# Design review: an antibody Fv against RsfS

The target was RsfS, the ribosomal silencing factor, from Mesoaciditogaceae.

Target sequence: MSTLRKICDEILKEEDPNLVLLKMKGLSYLTDYFVIVTANSNVNMRSIRDRILEILKAANHHVIFYDKGDDHDWMIIDAGEMVIHIFTKQAREFYDIESLWSDTDRLDPKEV

Starting Fv: VH: EVQLQQSGTVLARPGASVKMSCEASGYTYKSLIIHWVKQRPGQGLEWIGAINHRRGLTSYIQKFKGKAKLTAVTSTTSVYMELSSLTNEDSAVYYCTLIDPLVDLHYWGQGTLVTVSA VL: EIVLTQSPVTLSVTPGDSVSLSCRASRDVSIYLHWFQQTSHESPRLLIKYTSTLDSGIPSRFSGSGSGTDFTLSINSVETEDFGMYFCQQTQDIIVTFGGGTKLEIK

A model of the two together, with the target as the first chain:
């Protein structure tokens, strides 16, 4: 099972994650995938972040950068070939990331 | 190249309202987020609020809730800011700026000068 | 709201001097701290994005460093066109904030 699949499976354990997986076209970003998830609180954001980081560590997958702090509306984990975006509901609605990249392929998280 | 064109100078009396515009050109993305910034003469930059043009969703700093109103026309790239109940404290240059951390765009309009005098 | 405190308020130098400008955030802003230059009566100009990345066309004498709450803009060998105002900006939150600015002036 790919590292991407394991990450998606972990996110799907959340009650209402609104998980979206996009295959990027290489337009404005140097990554292959966006993984987009909604967290219900700052504590939940940090929990999701930390669980994803453990999966990446267990797979020996290099992490270029990740947001370490508390009280964020938006956190990222940059793992090179994939970038994970963790949003609060309000920030996700405001930034409208899916509409920005509507020309990308939307993948089924359960089939990767 | 992205350009933000703002409407011209406004002279207004206390108690009036003013509506100014910001229009983007050269922007190729479907979602446009425009931020508004106030700068009084000789002073720093003060963020007012932002609007997602496509969604019409807005965010304001508390100081400007009820003072500023952001709107957008979805069939164009135009956004508007209306300032109400003008006082001398509202005399400033108002910038629109395109800040979208998802696509890393930092563009500024030329500014709209608002002068409020009796 | 995240408060950004810049210091010093004014910095008087001679061309050729090297300087550092400070920006401190009231809470963690990760790397989402940007630096702008504003010379008289013009729109601000982006210098440094995401703490340390020079914007296109910005001279290499400018550099940025820091993370979290403490950030520095450095200018190696100030040139005459560098005099003006410098602002930091955070974009960690939807509500964006700016520092009060540092005026770089000729001694």

The site on RsfS combined a hydrophobic patch around Phe94, Tyr95 and Leu100, bordered by the acidic Glu93 and Asp96, with a stretch running from Phe65 into an aspartate-rich loop around His72. Antibody residues are marked VH or VL, and numbering is sequential along each chain rather than by an antibody scheme. All structures and binding effects were computed from modelled complexes, and none was measured.

## The Ser102 rim and the His72 loop

Step 1 made VH K30S in CDR-H1, where the lysine hydrogen-bonded to target Ser102. The predicted effect was neutral, and the starting design remained the running best. Serine bonded to the backbone of target Ser99 instead, while VH Ser31 lost its packing on target Leu100 and VH Arg55 its bond to target Glu93. The new contact may have offset these losses.

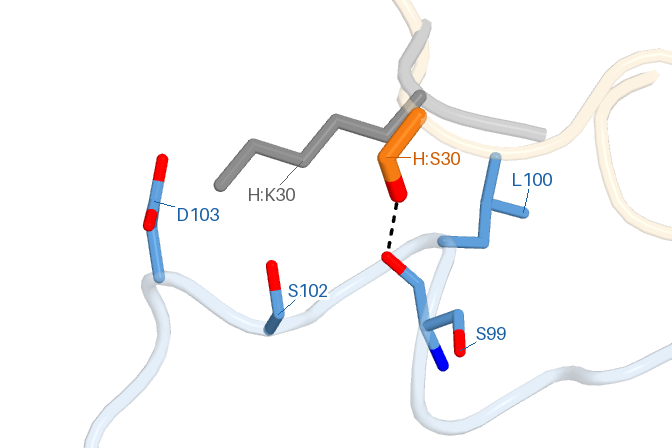
VH K30S beside target Ser99, Leu100 and Ser102, with the old side chain gray, the new one orange and target residues blue. In every panel, a dashed line is a polar contact in that particular model; a bond that most other predictions lack is treated as absent in the text.

Step 2 introduced VL Q92F in CDR-L3. The glutamine had rested against target His72 and hydrogen-bonded both to it and to the Trp74 backbone. The predicted effect was positive, making this the running best. Phenylalanine lay against target Asp71 and His72, and VH Leu102 gained contact with target Trp101. Covering the loop with a broad ring apparently outweighed the hydrogen bonds lost here and elsewhere.

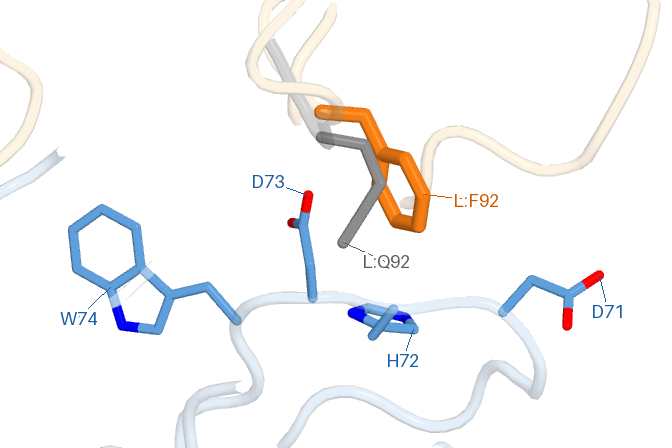
VL Q92F with target Asp71, His72, Asp73 and Trp74.

## The Phe94 helix and the Phe65 patch

Step 3 paired VH R55H with VL I94F. The arginine had formed a salt bridge with target Asp96, and the isoleucine had nestled against target Ala91, Phe94 and Tyr95. The pair had a negative predicted effect and was dropped. Histidine bonded to the target backbone at Glu93 and Phe94, while the new phenylalanine touched Gln90 in place of Ala91. Either the missing salt bridge or the bulkier ring could have been responsible.

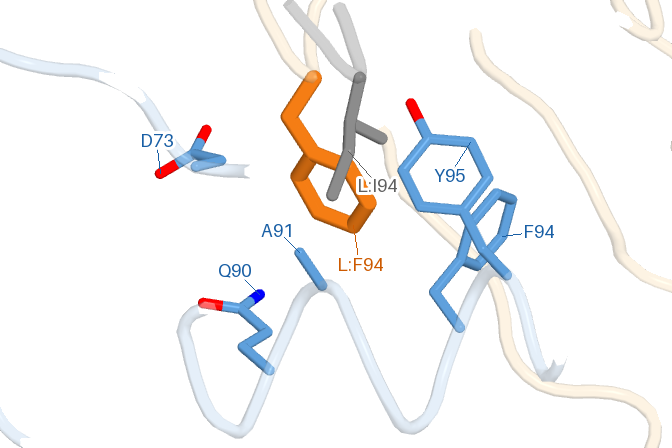
VL I94F with target Gln90, Ala91, Phe94 and Tyr95.

In step 4, VL I94F, at the same helix contact, came with VL R27E, which replaced a CDR-L1 arginine bonded to the backbone of target Asp71. The predicted effect was strongly negative, and neither mutation was kept. The complex could not be modelled reliably, so the new contacts were unknown. Glutamate may have been repelled by the acidic loop, but its share could not be separated from that of the ring.

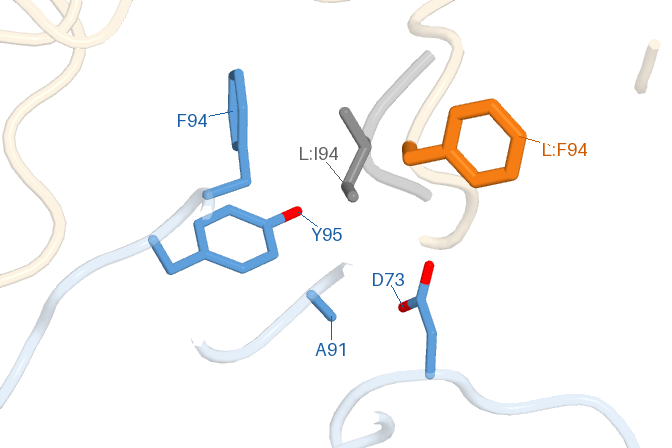
VL I94F laid onto the earlier design's pose, near target Ala91, Phe94 and Tyr95.

Step 5 combined VL S30G and VL Y32F in CDR-L1. The serine had only grazed target Phe65 and Asp67, whereas the tyrosine leaned on Asp67 and hydrogen-bonded to it. A large negative predicted effect left the running best unchanged. The Fv shifted on the target, with VL Phe32 now against target Ile76 and VL Arg27 forming a salt bridge to target Asp67. Losing the tyrosine hydroxyl plausibly released an anchor, although glycine could also have loosened the loop.

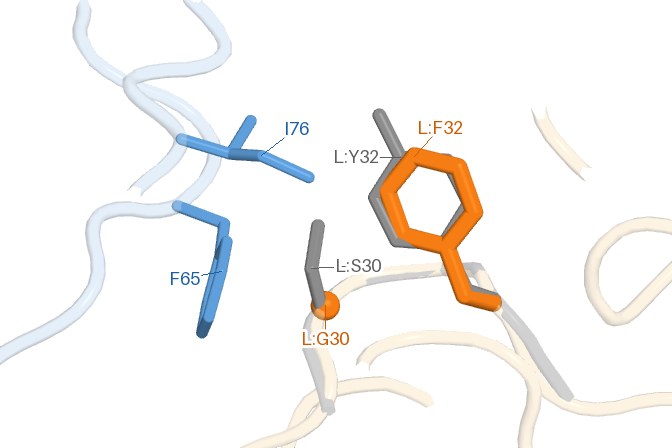
VL Y32F and S30G near target Phe65 and Ile76, with the old binder laid onto the new pose.

Step 6 tested VH L57S, at a CDR-H2 leucine that lay across target Glu93 and Phe94. Its predicted effect was strongly negative, so leucine stayed. Serine scarcely reached either residue, which suggested that this face of the helix needed a larger, nonpolar side chain to cover it.

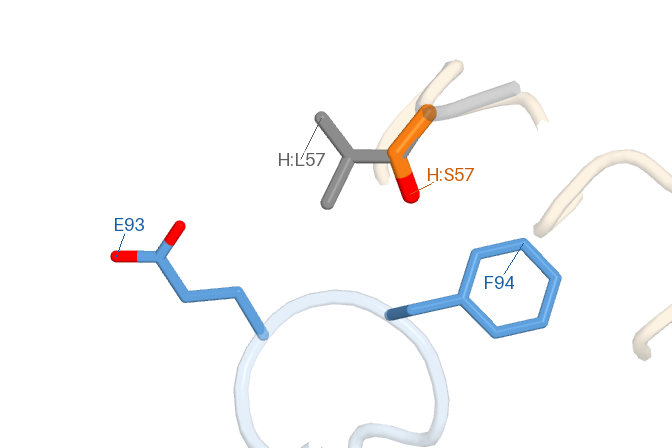
VH L57S with target Glu93 and Phe94.

Step 7 changed both chains, with VH S31A and VL I31P. The serine had sat against target Leu100 and the isoleucine against target Phe65. Together they had a positive predicted effect, and both entered the running best. Alanine contacted target Asp96 and proline kept the Phe65 contact, while VH Lys30 and VH Leu102 lost some packing. The contacts did not readily explain the gain. Proline may have stiffened CDR-L1 in a useful shape, but neither mutation could be credited alone.

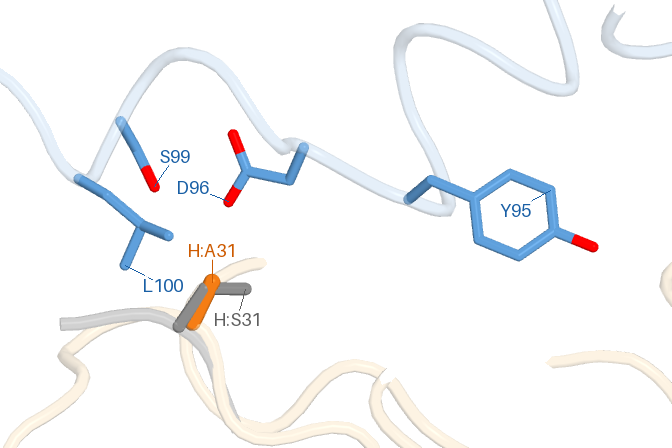
VH S31A with target Tyr95, Asp96, Ser99 and Leu100.

Step 8 made VL I94F by itself, again replacing the isoleucine that touched target Ala91, Phe94 and Tyr95. The predicted effect was negative by a wide margin, and isoleucine was retained. Phenylalanine still met both aromatic residues and added a hydrogen bond from its backbone to Tyr95, but it lost Ala91. A wide, rigid ring probably fitted this surface less well than an aliphatic chain.

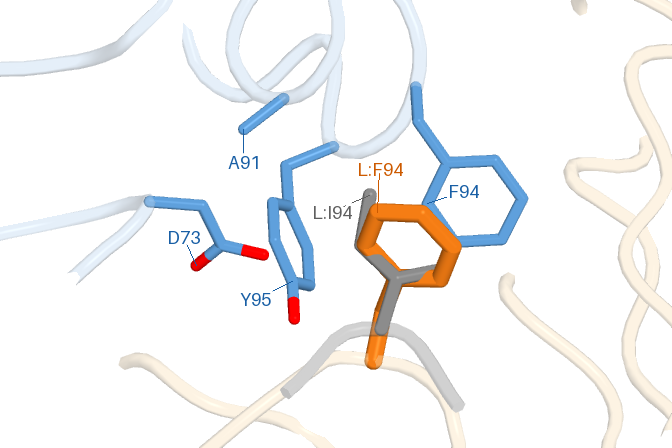
VL I94F with target Asp73, Ala91, Phe94 and Tyr95.

In step 9, VL P31T replaced the recently adopted proline resting on target Phe65. This had a strongly negative predicted effect and was discarded. Threonine made only marginal contact with Phe65, and VL Phe92 came away from target Asp71. Since isoleucine and proline had both packed here, the position seemed to prefer a nonpolar partner for the target's ring.

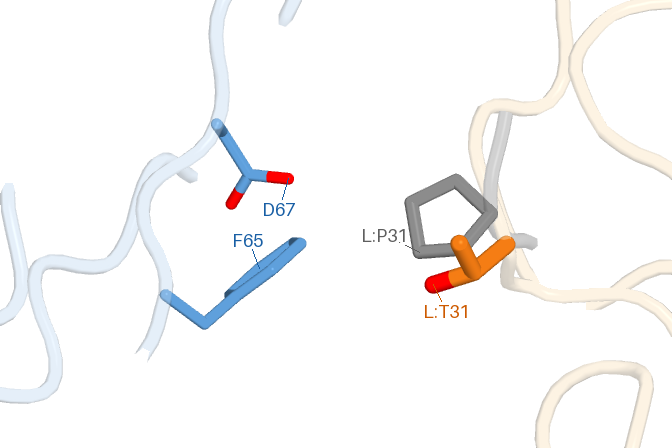
VL P31T with target Phe65 and Asp67.

## The CDR3 loops at His72 and Leu100

Step 10, VL F92Q, put the original glutamine back where phenylalanine covered target Asp71 and His72. The predicted effect was large and negative, so phenylalanine remained. Glutamine still touched His72 and bonded to the Asp71 backbone, while VH Ala31 lost contact with target Asp96. As in step 2, a hydrogen bond appeared to be a poor substitute for aromatic packing on this loop.

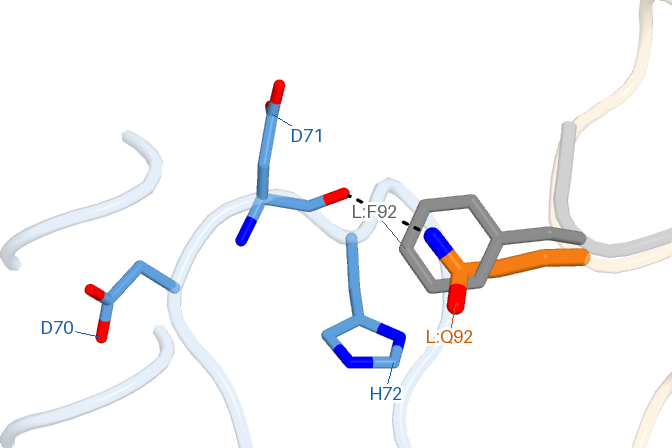
VL F92Q with target Asp70, Asp71 and His72.

Step 11 replaced the same ring through VL F92D and added VH T58S, at a threonine that just brushed target Phe94. The pair was set aside after a strongly negative predicted effect. Aspartate hydrogen-bonded to target His72 without reproducing the ring's packing, and VH Ser58 stayed peripheral. Lost packing and an added negative charge beside the acidic loop were the likelier causes, though the VH mutation was not tested separately.

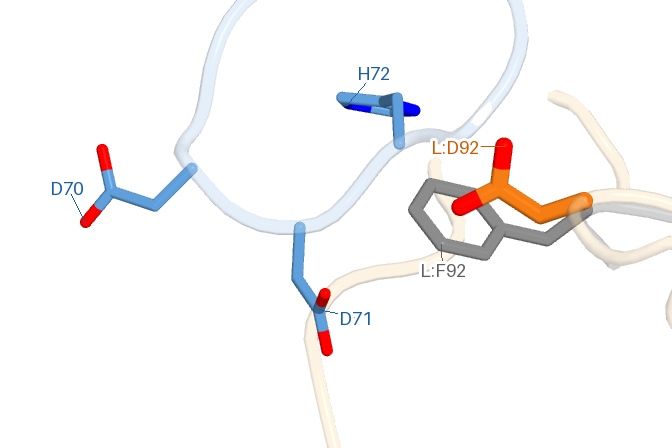
VL F92D with target Asp70, Asp71 and His72.

Step 12 made VH D100Q in CDR-H3, where the aspartate had no consistent contact with the target. The predicted effect was positive, and the variant became the running best. Glutamine packed against target Leu100, as did VH Ala31, and VH Lys30 formed a backbone-to-backbone hydrogen bond with that same leucine. VH Tyr29 also reached target Trp101. Removing a charge that was costly to bury probably let both VH loops settle onto this hydrophobic patch.

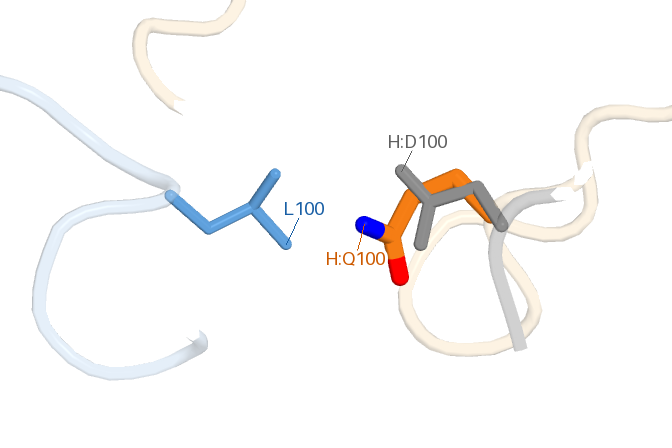
VH D100Q with target Leu100.

## Around Phe94 and Asp96

Step 13 introduced VH A50Y at a CDR-H2 alanine lying just within reach of target Phe94. The predicted effect was strongly negative, and alanine was kept. No dependable binding arrangement emerged, so contacts offered no explanation. There may simply have been too little room for a tyrosine.

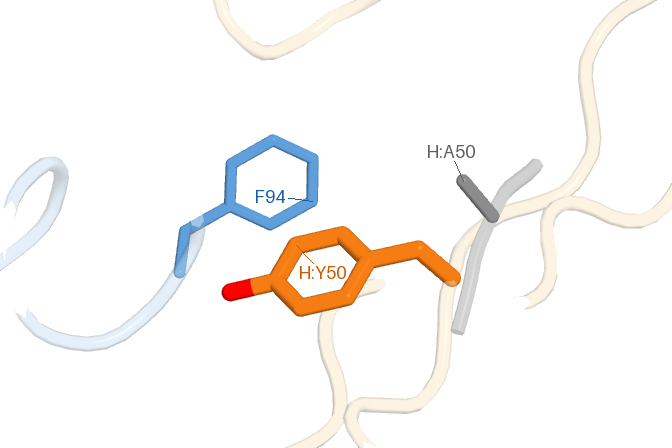
VH A50Y laid onto the earlier design's pose, beside target Phe94.

Step 14 joined VH Y27W and VH I51L, whose original residues only skimmed target Leu100 and Phe94, respectively. With a neutral predicted effect, the running best stood. Both replacements stayed at the margin of the interface, and VH Arg55 lost its bond to target Glu93. These conservative changes apparently added no useful contact surface.

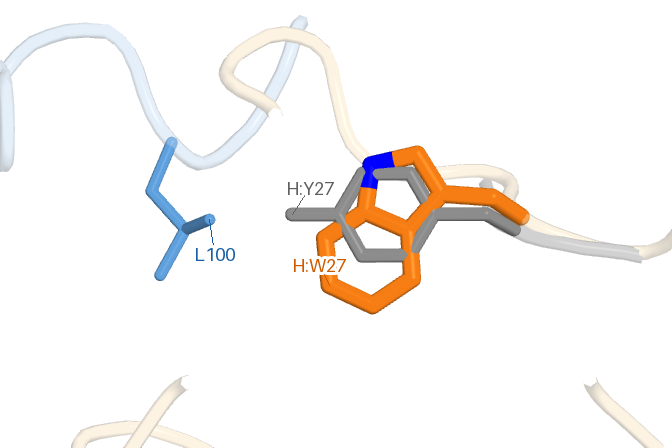
VH Y27W with target Leu100.

In step 15, VH R55N replaced the arginine that bonded to the target's Glu93 backbone and lay against Asp96 in a salt bridge. Predicted binding was essentially unchanged, and the mutation was not carried forward. Asparagine preserved the backbone bond, while VH Asn52 gained packing on target Asp96 and VH Arg54 on target Ser99. This salt bridge therefore looked dispensable, making its loss a less likely explanation for step 3.

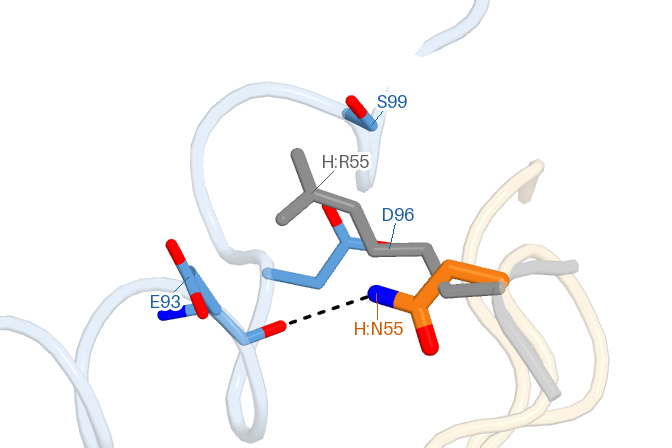
VH R55N with target Glu93, Asp96 and Ser99.

Step 16 made VH R54H at the neighbouring arginine, which also packed against target Asp96 and formed a salt bridge with it. The predicted effect was again neutral, and arginine stayed. Histidine hydrogen-bonded to Asp96, and VH Arg55 switched its hydrogen bond from target Glu93 to Ser99. Either arginine seemed replaceable by a suitable polar residue while the other remained.

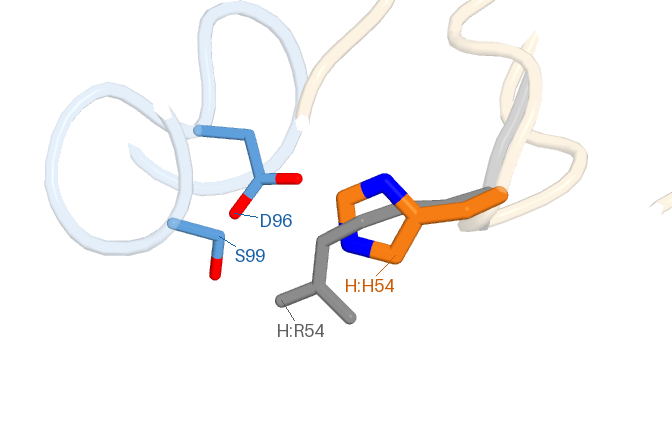
VH R54H with target Asp96 and Ser99.

Step 17 tried VL I94M at the isoleucine seated on target Ala91, Phe94 and Tyr95. The predicted effect was neither positive nor negative, leaving the running best as it was. Methionine kept those contacts and bonded through its backbone to target Asp73, and VH Ser59 came against target Phe94. Its flexible chain could presumably follow a surface that phenylalanine had fitted poorly.

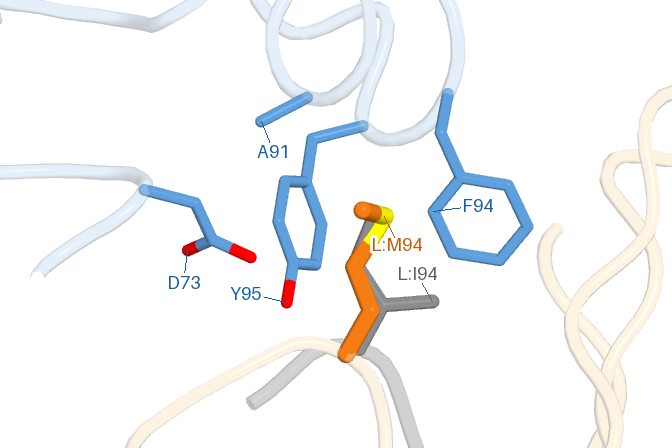
VL I94M with target Asp73, Ala91, Phe94 and Tyr95.

Step 18 combined VH I33E with VL R27N. The isoleucine had pressed against target Phe94 and Tyr95, while the arginine by then made only glancing contact with target Asp70 and Asp71. A strongly negative predicted effect ruled the pair out, and the modelled complex was too uncertain to show new contacts. Burying a carboxylate against aromatic rings was the more plausible cause, although the VL mutation may have contributed.

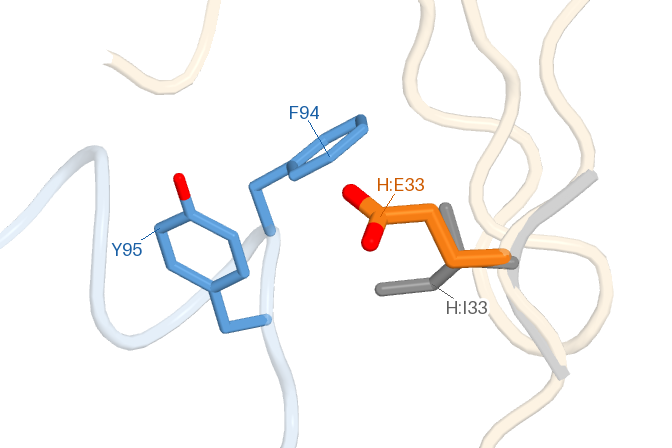
VH I33E laid onto the earlier design's pose, beside target Phe94 and Tyr95.

## The interface as a whole

The best design overall came from step 12 and carried VH S31A, VH D100Q, VL I31P and VL Q92F. Their combined predicted effect relative to the start was strongly positive, and the interface was modelled with confidence.

Final Fv: VH: EVQLQQSGTVLARPGASVKMSCEASGYTYKALIIHWVKQRPGQGLEWIGAINHRRGLTSYIQKFKGKAKLTAVTSTTSVYMELSSLTNEDSAVYYCTLIQPLVDLHYWGQGTLVTVSA VL: EIVLTQSPVTLSVTPGDSVSLSCRASRDVSPYLHWFQQTSHESPRLLIKYTSTLDSGIPSRFSGSGSGTDFTLSINSVETEDFGMYFCQQTFDIIVTFGGGTKLEIK

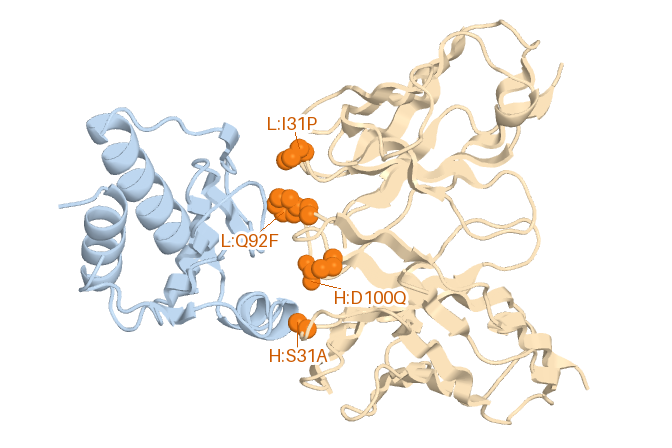
The whole final complex, with the target pale blue, the binder pale orange and the side chains that differ from the start as orange spheres.

The predictions favored aliphatic cover for the target's Phe94 helix, supplied by VH Ile33, VH Leu57 and VL Ile94, with methionine tolerated at VL 94. Beside target Leu100 they preferred neutral glutamine to aspartate at VH 100, while VH Tyr29, Leu102 and Val103 provided hydrophobic packing in that region. On the other side of the site, they favored an aromatic ring at VL 92 against target Asp71 and His72, and a nonpolar residue such as proline at VL 31 against target Phe65.

Target Asp96 was served by polar residues at VH 54 and 55, which did not both need to be charged. Target Asp67 was held by VL Tyr32, whose hydroxyl seemed worth keeping, though it was only removed as part of a pair.

The predictions argued against large rings at VH 50 or VL 94, and against trading packing for polar side chains at VH 57, VL 31 or VL 92. With less certainty, because the mutations came in pairs, they also argued against new acidic residues facing the aromatic helix or the aspartate-rich loop.